Student: The target is phosphopantetheine adenylyltransferase from Bacteroidota: MKKAVFSGSFDPITKGHEDIVMKALPLFDEVIVAIGINNVKKYTFSLEQRIQWIKDTFADCPKVKVMSYEGLTVNFCKENGANFIIRGLRGAADLEYETTIAEANKKINPDVETVFFLTEPSLRCVSSTVVKDLLKHNYPVAGFVPDKVVIKSI

The starting nanobody, numbered sequentially along its chain, is: QVQLVESGGGLVQAGDSLTLSCAASGRTDSVYTMGWFRQHPGKEREFVASILLVIGGTYYADSVKGRFTISRDDVKNMVYLQMNSLKPEDTAVYYCAALGLLEFLTDPDDYYYWGQGTQVTVSS

Predicted structure:
Amino acid sequence: MKKAVFSGSFDPITKGHEDIVMKALPLFDEVIVAIGINNVKKYTFSLEQRIQWIKDTFADCPKVKVMSYEGLTVNFCKENGANFIIRGLRGAADLEYETTIAEANKKINPDVETVFFLTEPSLRCVSSTVVKDLLKHNYPVAGFVPDKVVIKSI
Amino acid sequence: QVQLVESGGGLVQAGDSLTLSCAASGRTDSVYTMGWFRQHPGKEREFVASILLVIGGTYYADSVKGRFTISRDDVKNMVYLQMNSLKPEDTAVYYCAALGLLEFLTDPDDYYYWGQGTQVTVSS
Repeated sequence: MKKAVFSGSFDPITKGHEDIVMKALPLFDEVIVAIGINNVKKYTFSLEQRIQWIKDTFADCPKVKVMSYEGLTVNFCKENGANFIIRGLRGAADLEYETTIAEANKKINPDVETVFFLTEPSLRCVSSTVVKDLLKHNYPVAGFVPDKVVIKSI
Repeated sequence: QVQLVESGGGLVQAGDSLTLSCAASGRTDSVYTMGWFRQHPGKEREFVASILLVIGGTYYADSVKGRFTISRDDVKNMVYLQMNSLKPEDTAVYYCAALGLLEFLTDPDDYYYWGQGTQVTVSS
């Protein structure tokens, strides 16, 4: 059974995140979309709301599970029998950053491999930060979040 | 649980070099990333550099790339910031920070452990 973890804050989930998960689904038996919690960080949206948006996004995808966790992603992988971490790459600048993190993860847990998927060019400018910035200035976000995600306000 | 103590600050001339040190103690086995932030008078803290303690991978703010180098000594539980070609705009209080995640996070609100800060003043 091939289980993969796609981790992030998902504050909120974006079309970029959705794209990466959809690309991963054919390769794995299960994809855990995992909300990593940093207890010090102030998130814009509640954990409950972020979980629900992910569930809504992938409601028709029985391979997708939604979980939250604290601490290192590779420890979460071990606890859940996942041998793969999924990451998206938006460009060459991300590669150095992401391969450094992947190397560190591999050193801590050699049983976990990181798999990279290239972000669609039209989605490279899409991020949770951009969505939050648009919301702060009262601009619509429909083109940046999954179609089933409705965000009324910050 | 984790205590961080900065040292090495002081007054220097523009163009000089300075090395800051950060000593980590306590439950350091749960710390996976350390970094440096700085705070200019009347401003919020801003990211300077970070290092992954597992493999020594580094990440720098654009304003310091090529001039500053972050490094570590795992035996001494020390992290260093070598600051070369100092400019008056580098004048700030420099803070060491630590994180229990393997991430190059640049937002000070993401960091749990902080040192007291050390003053760096660069005169023209």

Tutor: All structures and binding effects here are predictions; nothing has been measured.

Student: In the first trial, does the binder replacement F104Y help or hurt?

Tutor: Neither, by prediction, so the start remains the reference. In CDR3, F104 packs against target Y97, T100 and I101, with a backbone hydrogen bond to Y97. Tyrosine only grazes target S9 and Y97, so the contacts don't explain the tie.

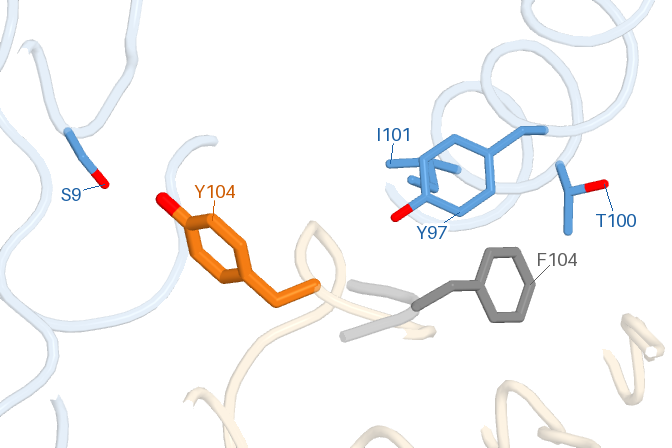
F104Y beside target Y97, T100 and I101, with the old side chain gray, the new orange and target residues blue. Here and below, any dashes link polar atoms that lie close in one sampled model; the description keeps to bonds found in a majority of the models.

Student: Does L101G+D110E undermine the reference?

Tutor: Yes, predicted binding falls sharply. Glycine gives up the leucine's packing on target N38 and G71, while glutamate keeps the salt bridge to target K41. That suggests the missing leucine is the problem, though neither replacement is isolated.

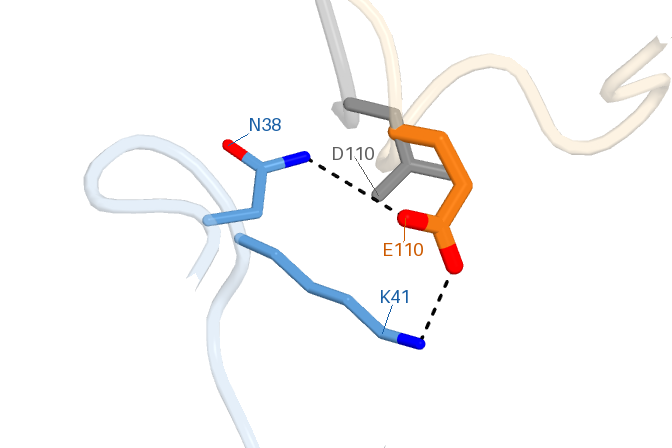
D110E with target N38 and K41.

Student: Would you keep Y32I+L102Y or drop it?

Tutor: Drop it; modelled binding suffers badly, and no reliable pose emerges. Originally, Y32 in CDR1 rests on target L72 and I108, and L102 on target A104, N105 and I108. Reshaping both may spoil this largely hydrophobic fit.

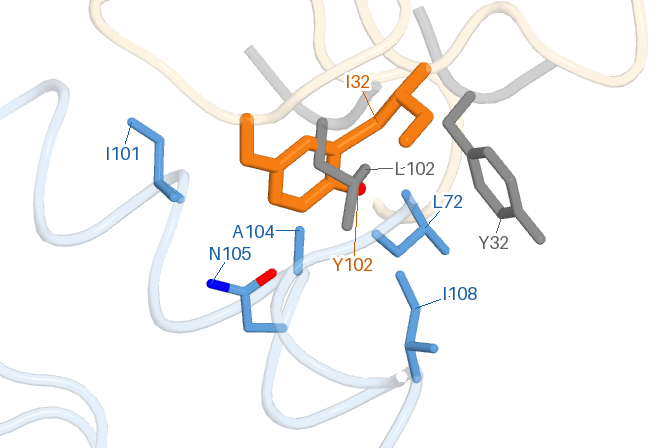
Y32I+L102Y near target L72, A104, N105 and I108.

Student: Is binding stronger or weaker with Y32W+F104I?

Tutor: Much weaker, as predicted, with no convincing placement. The ring against target L72 and I108 grows, and the ring against target Y97 disappears. Either could be responsible.

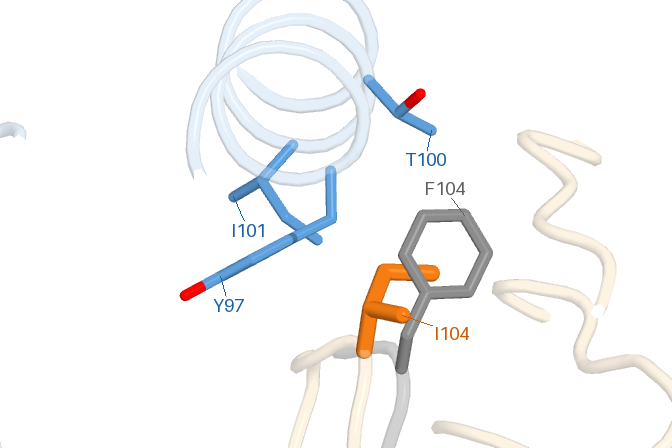
F104I with target Y97, T100 and I101.

Student: Does L102K help or hurt?

Tutor: It hurts predicted binding greatly, leaving the pose uncertain. Lysine brings a charge to where leucine meets the target's nonpolar A104 and I108, and burying it would probably be costly.

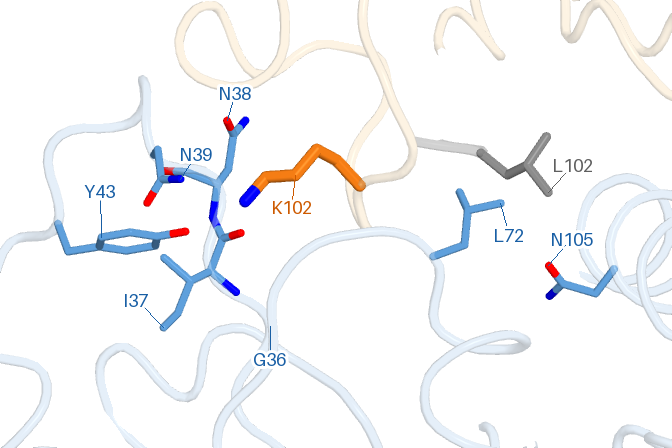
L102K, overlaid on the earlier design's pose, near target N38, L72 and N105.

Student: Does V54W+I55Q+L102Y undermine the reference?

Tutor: Yes, severely in the model, which finds no dependable pose. V54 and I55 in CDR2 both lie against target A104 and K107. Added bulk and polarity may disrupt that fit, but with L102 also changed, the blame can't be assigned.

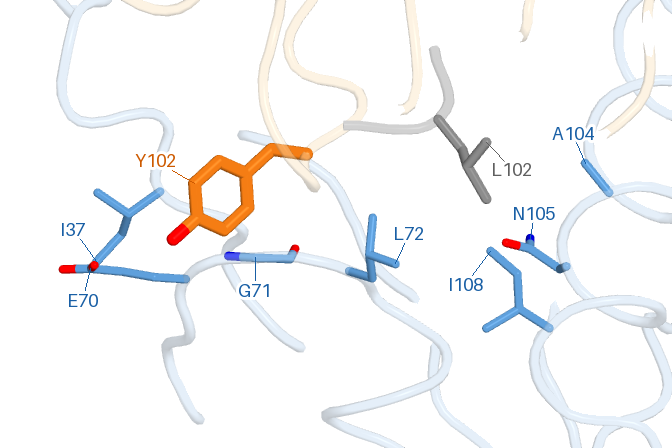
L102Y, overlaid on the earlier design's pose, near target L72, A104, N105 and I108.

Student: Keep or drop G100N+D107E?

Tutor: Keep it; predicted binding improves, making this the reference. Binder position 100 just brushes target L72 before and after, and position 107 makes no lasting contact. A little packing is even lost elsewhere, so contacts don't account for the gain.

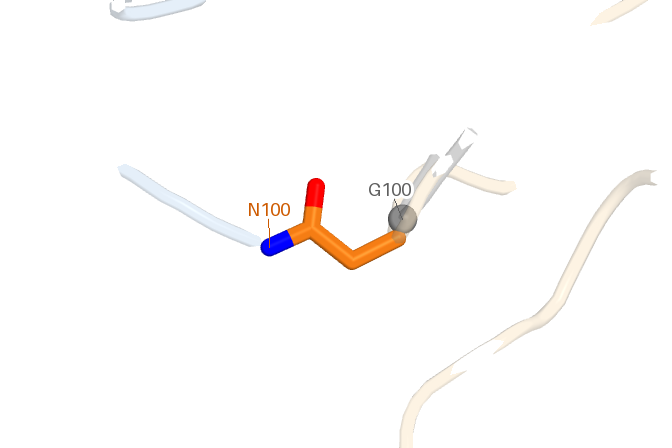
G100N, with no target residue close enough to draw.

Student: Is Y112D stronger or weaker?

Tutor: Weaker, by prediction. This CDR3 tyrosine hydrogen-bonds to target N38 and packs on V40; aspartate retains only the V40 contact. The lost bond or the new charge might matter.

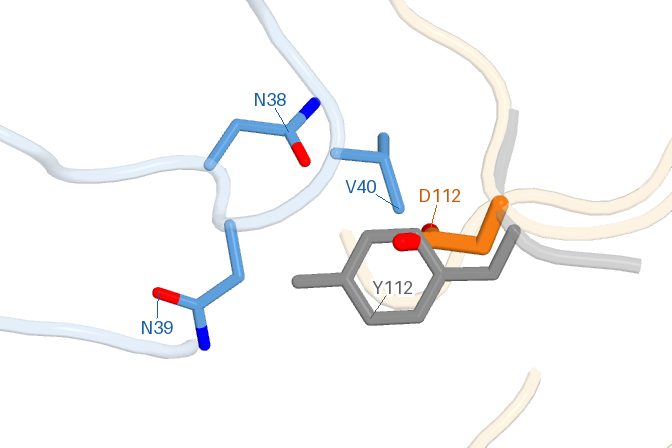
Y112D with target N38, N39 and V40.

Student: Does L52F+I55L+L105N help or hurt?

Tutor: It is predicted to hurt badly, with no trustworthy pose. In the reference, L52 sits against target T100 and I101, I55 lies along the same helix, and L105 skims target N38. A ring at 52 may crowd the helix, but it isn't tried alone.

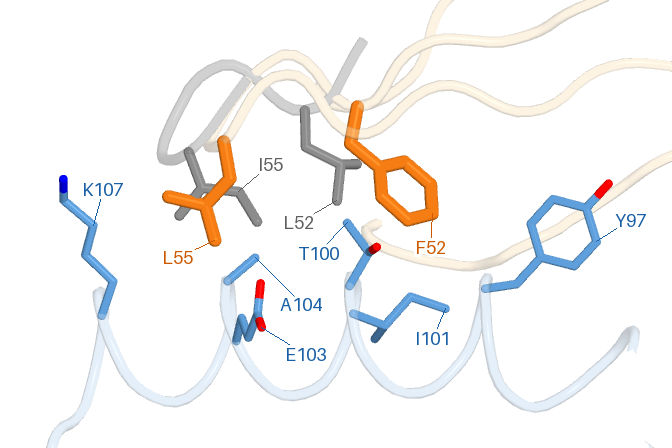
L52F+I55L near target T100, I101, E103, A104 and K107.

Student: Does F104W+E107K+D109T undermine the reference?

Tutor: Yes, modelled binding drops steeply and the placement is unresolved. Tryptophan may be too large beside target Y97 and I101. The other replacements remove acids that have little target contact, yet could also contribute.

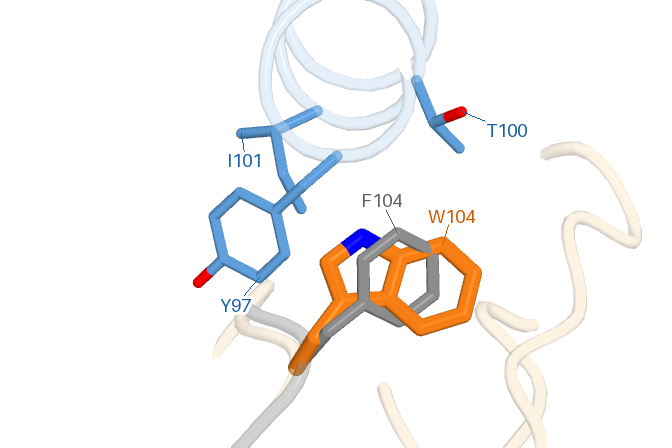
F104W with target Y97, T100 and I101.

Student: Would you keep F104L?

Tutor: Drop it; expected binding suffers greatly. Leucine keeps the same partners, target Y97, T100 and I101, though binder Y59 loses its packing on Y97. An aromatic ring probably fills this spot better.

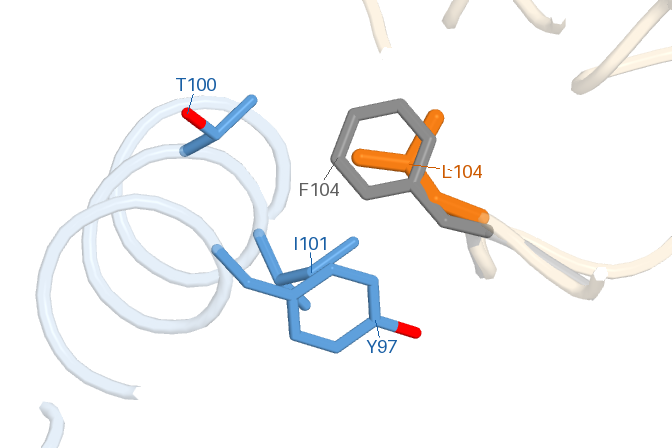
F104L with target Y97, T100 and I101.

Student: Stronger or weaker with L52W?

Tutor: Far weaker in the prediction, with no credible pose. The space leucine occupies against target T100 and I101 seems too tight for tryptophan.

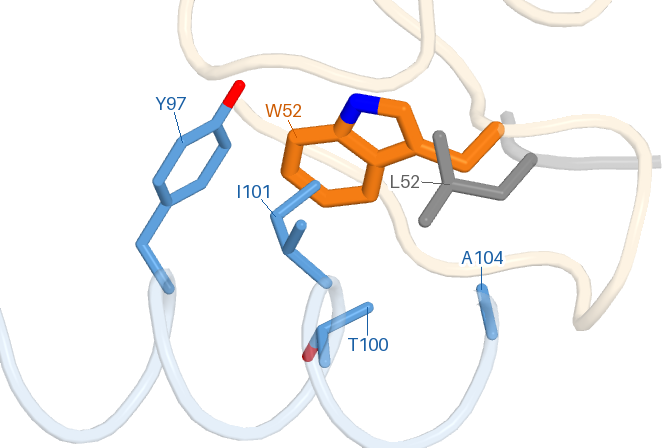
L52W near target Y97, T100, I101 and A104.

Student: Does Y112N help or hurt?

Tutor: It helps predicted binding and joins the reference. Asparagine only brushes target N38 and V40, giving up the tyrosine's hydrogen bond and packing, so contacts don't explain the gain. Since asparagine resembles aspartate but is neutral, charge now looks the likelier problem with Y112D.

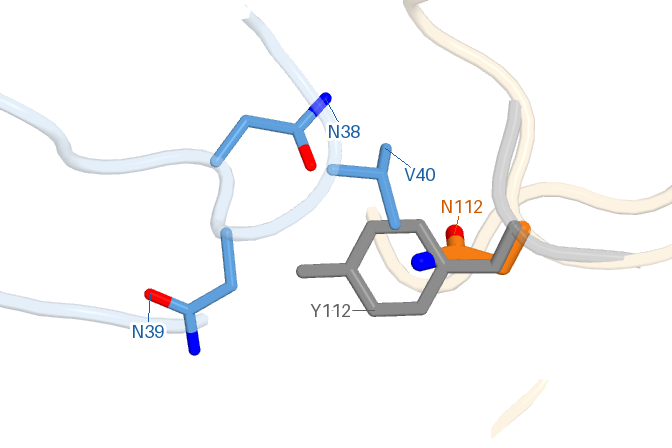
Y112N with target N38, N39 and V40.

Student: Does L52M+G57R+L101N undermine the reference?

Tutor: Yes, computed binding declines. Arginine in CDR2 gains a salt bridge to target E96 and a hydrogen bond to T100. But methionine loses target I101, and asparagine loses target N38 and G71. The new polar contacts apparently don't repay the lost packing.

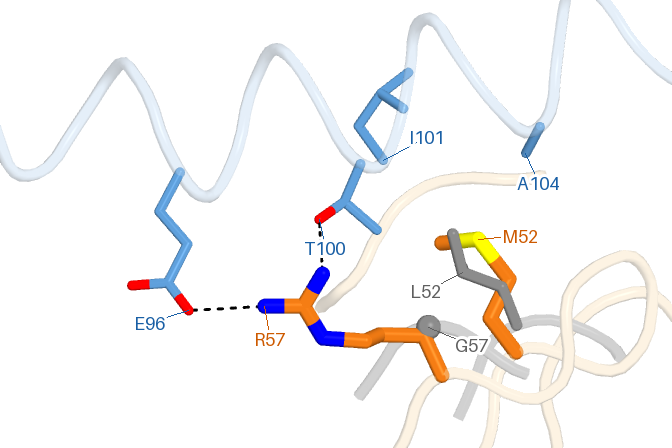
L52M+G57R near target E96, T100, I101 and A104.

Student: Keep or drop G57A+L102Y+D110N?

Tutor: Either way; predicted binding hardly shifts, and the reference stands. Tyrosine trades target N105 for L72 and I108, while alanine still only grazes target T100. Asparagine forfeits the salt bridge to target K41, but binder K65 gains one to target E96. Gains and losses may cancel, and L102Y is evidently tolerable in this setting.

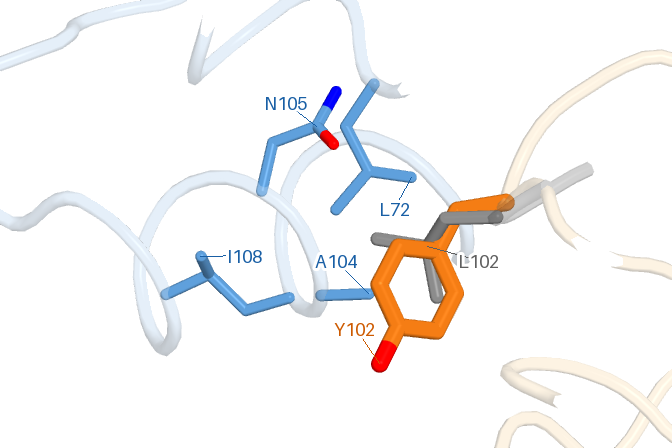
L102Y with target L72, A104, N105 and I108.

Student: Is I55G stronger or weaker?

Tutor: Neither; the prediction is about equal, so the reference is unchanged. Isoleucine packs on target E103, A104 and K107, whereas glycine scarcely reaches K107. That packing appears dispensable.

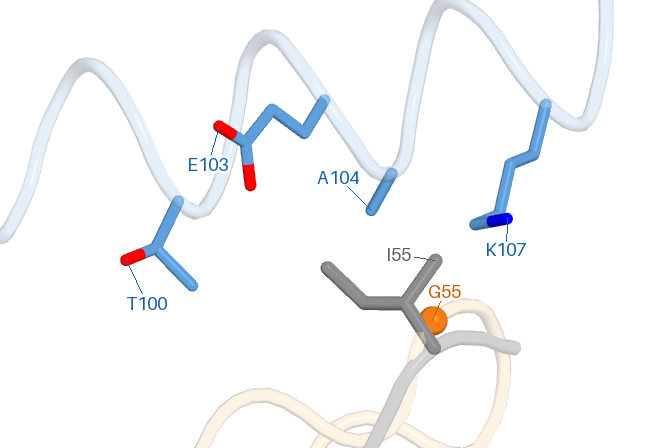
I55G near target T100, E103, A104 and K107.

Student: Does I55G+F104Y+D110E help or hurt?

Tutor: It helps in the model and becomes the reference. Glycine again sheds its packing. This time tyrosine stays against target Y97 and I101 and hydrogen-bonds to T100, though the backbone bond to Y97 goes. The longer glutamate keeps the salt bridge to target K41 and adds packing there. I55G and F104Y each tied alone, the latter in an earlier design, so no single replacement earns the credit.

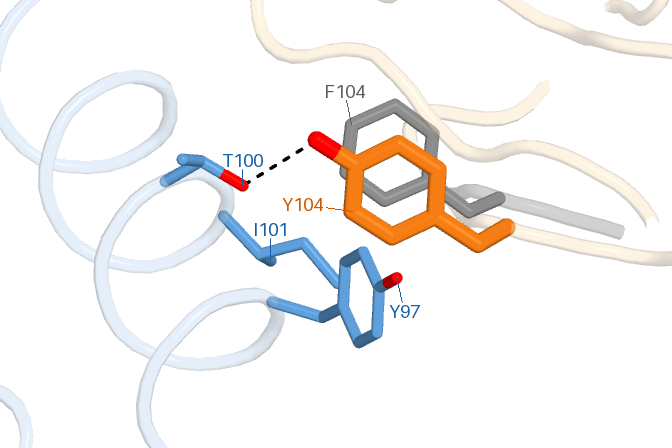
F104Y with target Y97, T100 and I101.

Student: Does G55Y+L105Q+E110Q undermine the reference?

Tutor: Yes, predicted binding is far worse. Y55 gains packing along the target helix and a hydrogen bond to target E103, but Q110 loses the salt bridge to target K41, and Q105 no longer brushes target N38. Binder Y104 also loses its hydrogen bond to target T100, and binder Y59 its packing on target Y97. These losses seem to outweigh the additions.

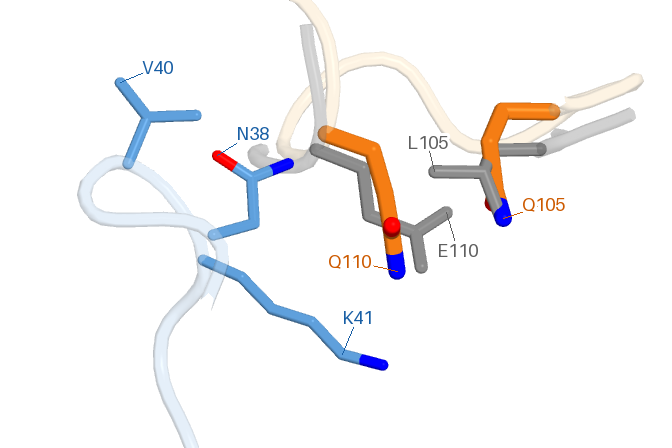
L105Q+E110Q near target N38, V40 and K41.

Student: Which design comes out best overall?

Tutor: The one carrying I55G+G100N+F104Y+D107E+D110E+Y112N, predicted to bind far better than the start, in a confidently modelled pose: QVQLVESGGGLVQAGDSLTLSCAASGRTDSVYTMGWFRQHPGKEREFVASILLVGGGTYYADSVKGRFTISRDDVKNMVYLQMNSLKPEDTAVYYCAALNLLEYLTEPDEYNYWGQGTQVTVSS

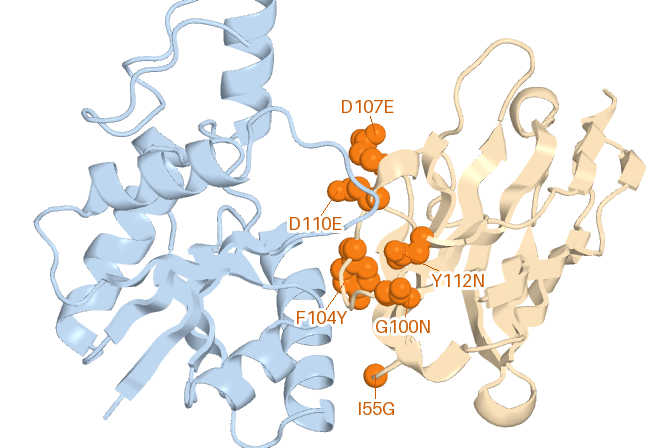
The final complex, with the target pale blue, the binder pale orange and side chains that differ from the start as orange spheres.

Student: What does this target want from a binder?

Tutor: The predictions favor a snug, mostly hydrophobic fit along the target's helical stretch from Y97 to I108. On the binder, that means leucine at 52, valine at 54, tyrosines at 32 and 59, an uncharged hydrophobic residue at 102, and phenylalanine or tyrosine at 104.

At the target's loops, they favor binder L101 against N38 and G71, and an acid at binder 110 facing K41, although both positions are only varied alongside others. Neutral asparagine suits binder 112, and 55 needs no side chain.

They argue against tryptophan at binder 52, lysine at 102, leucine at 104 and aspartate at 112, and against giving up central packing for extra contacts at the edge.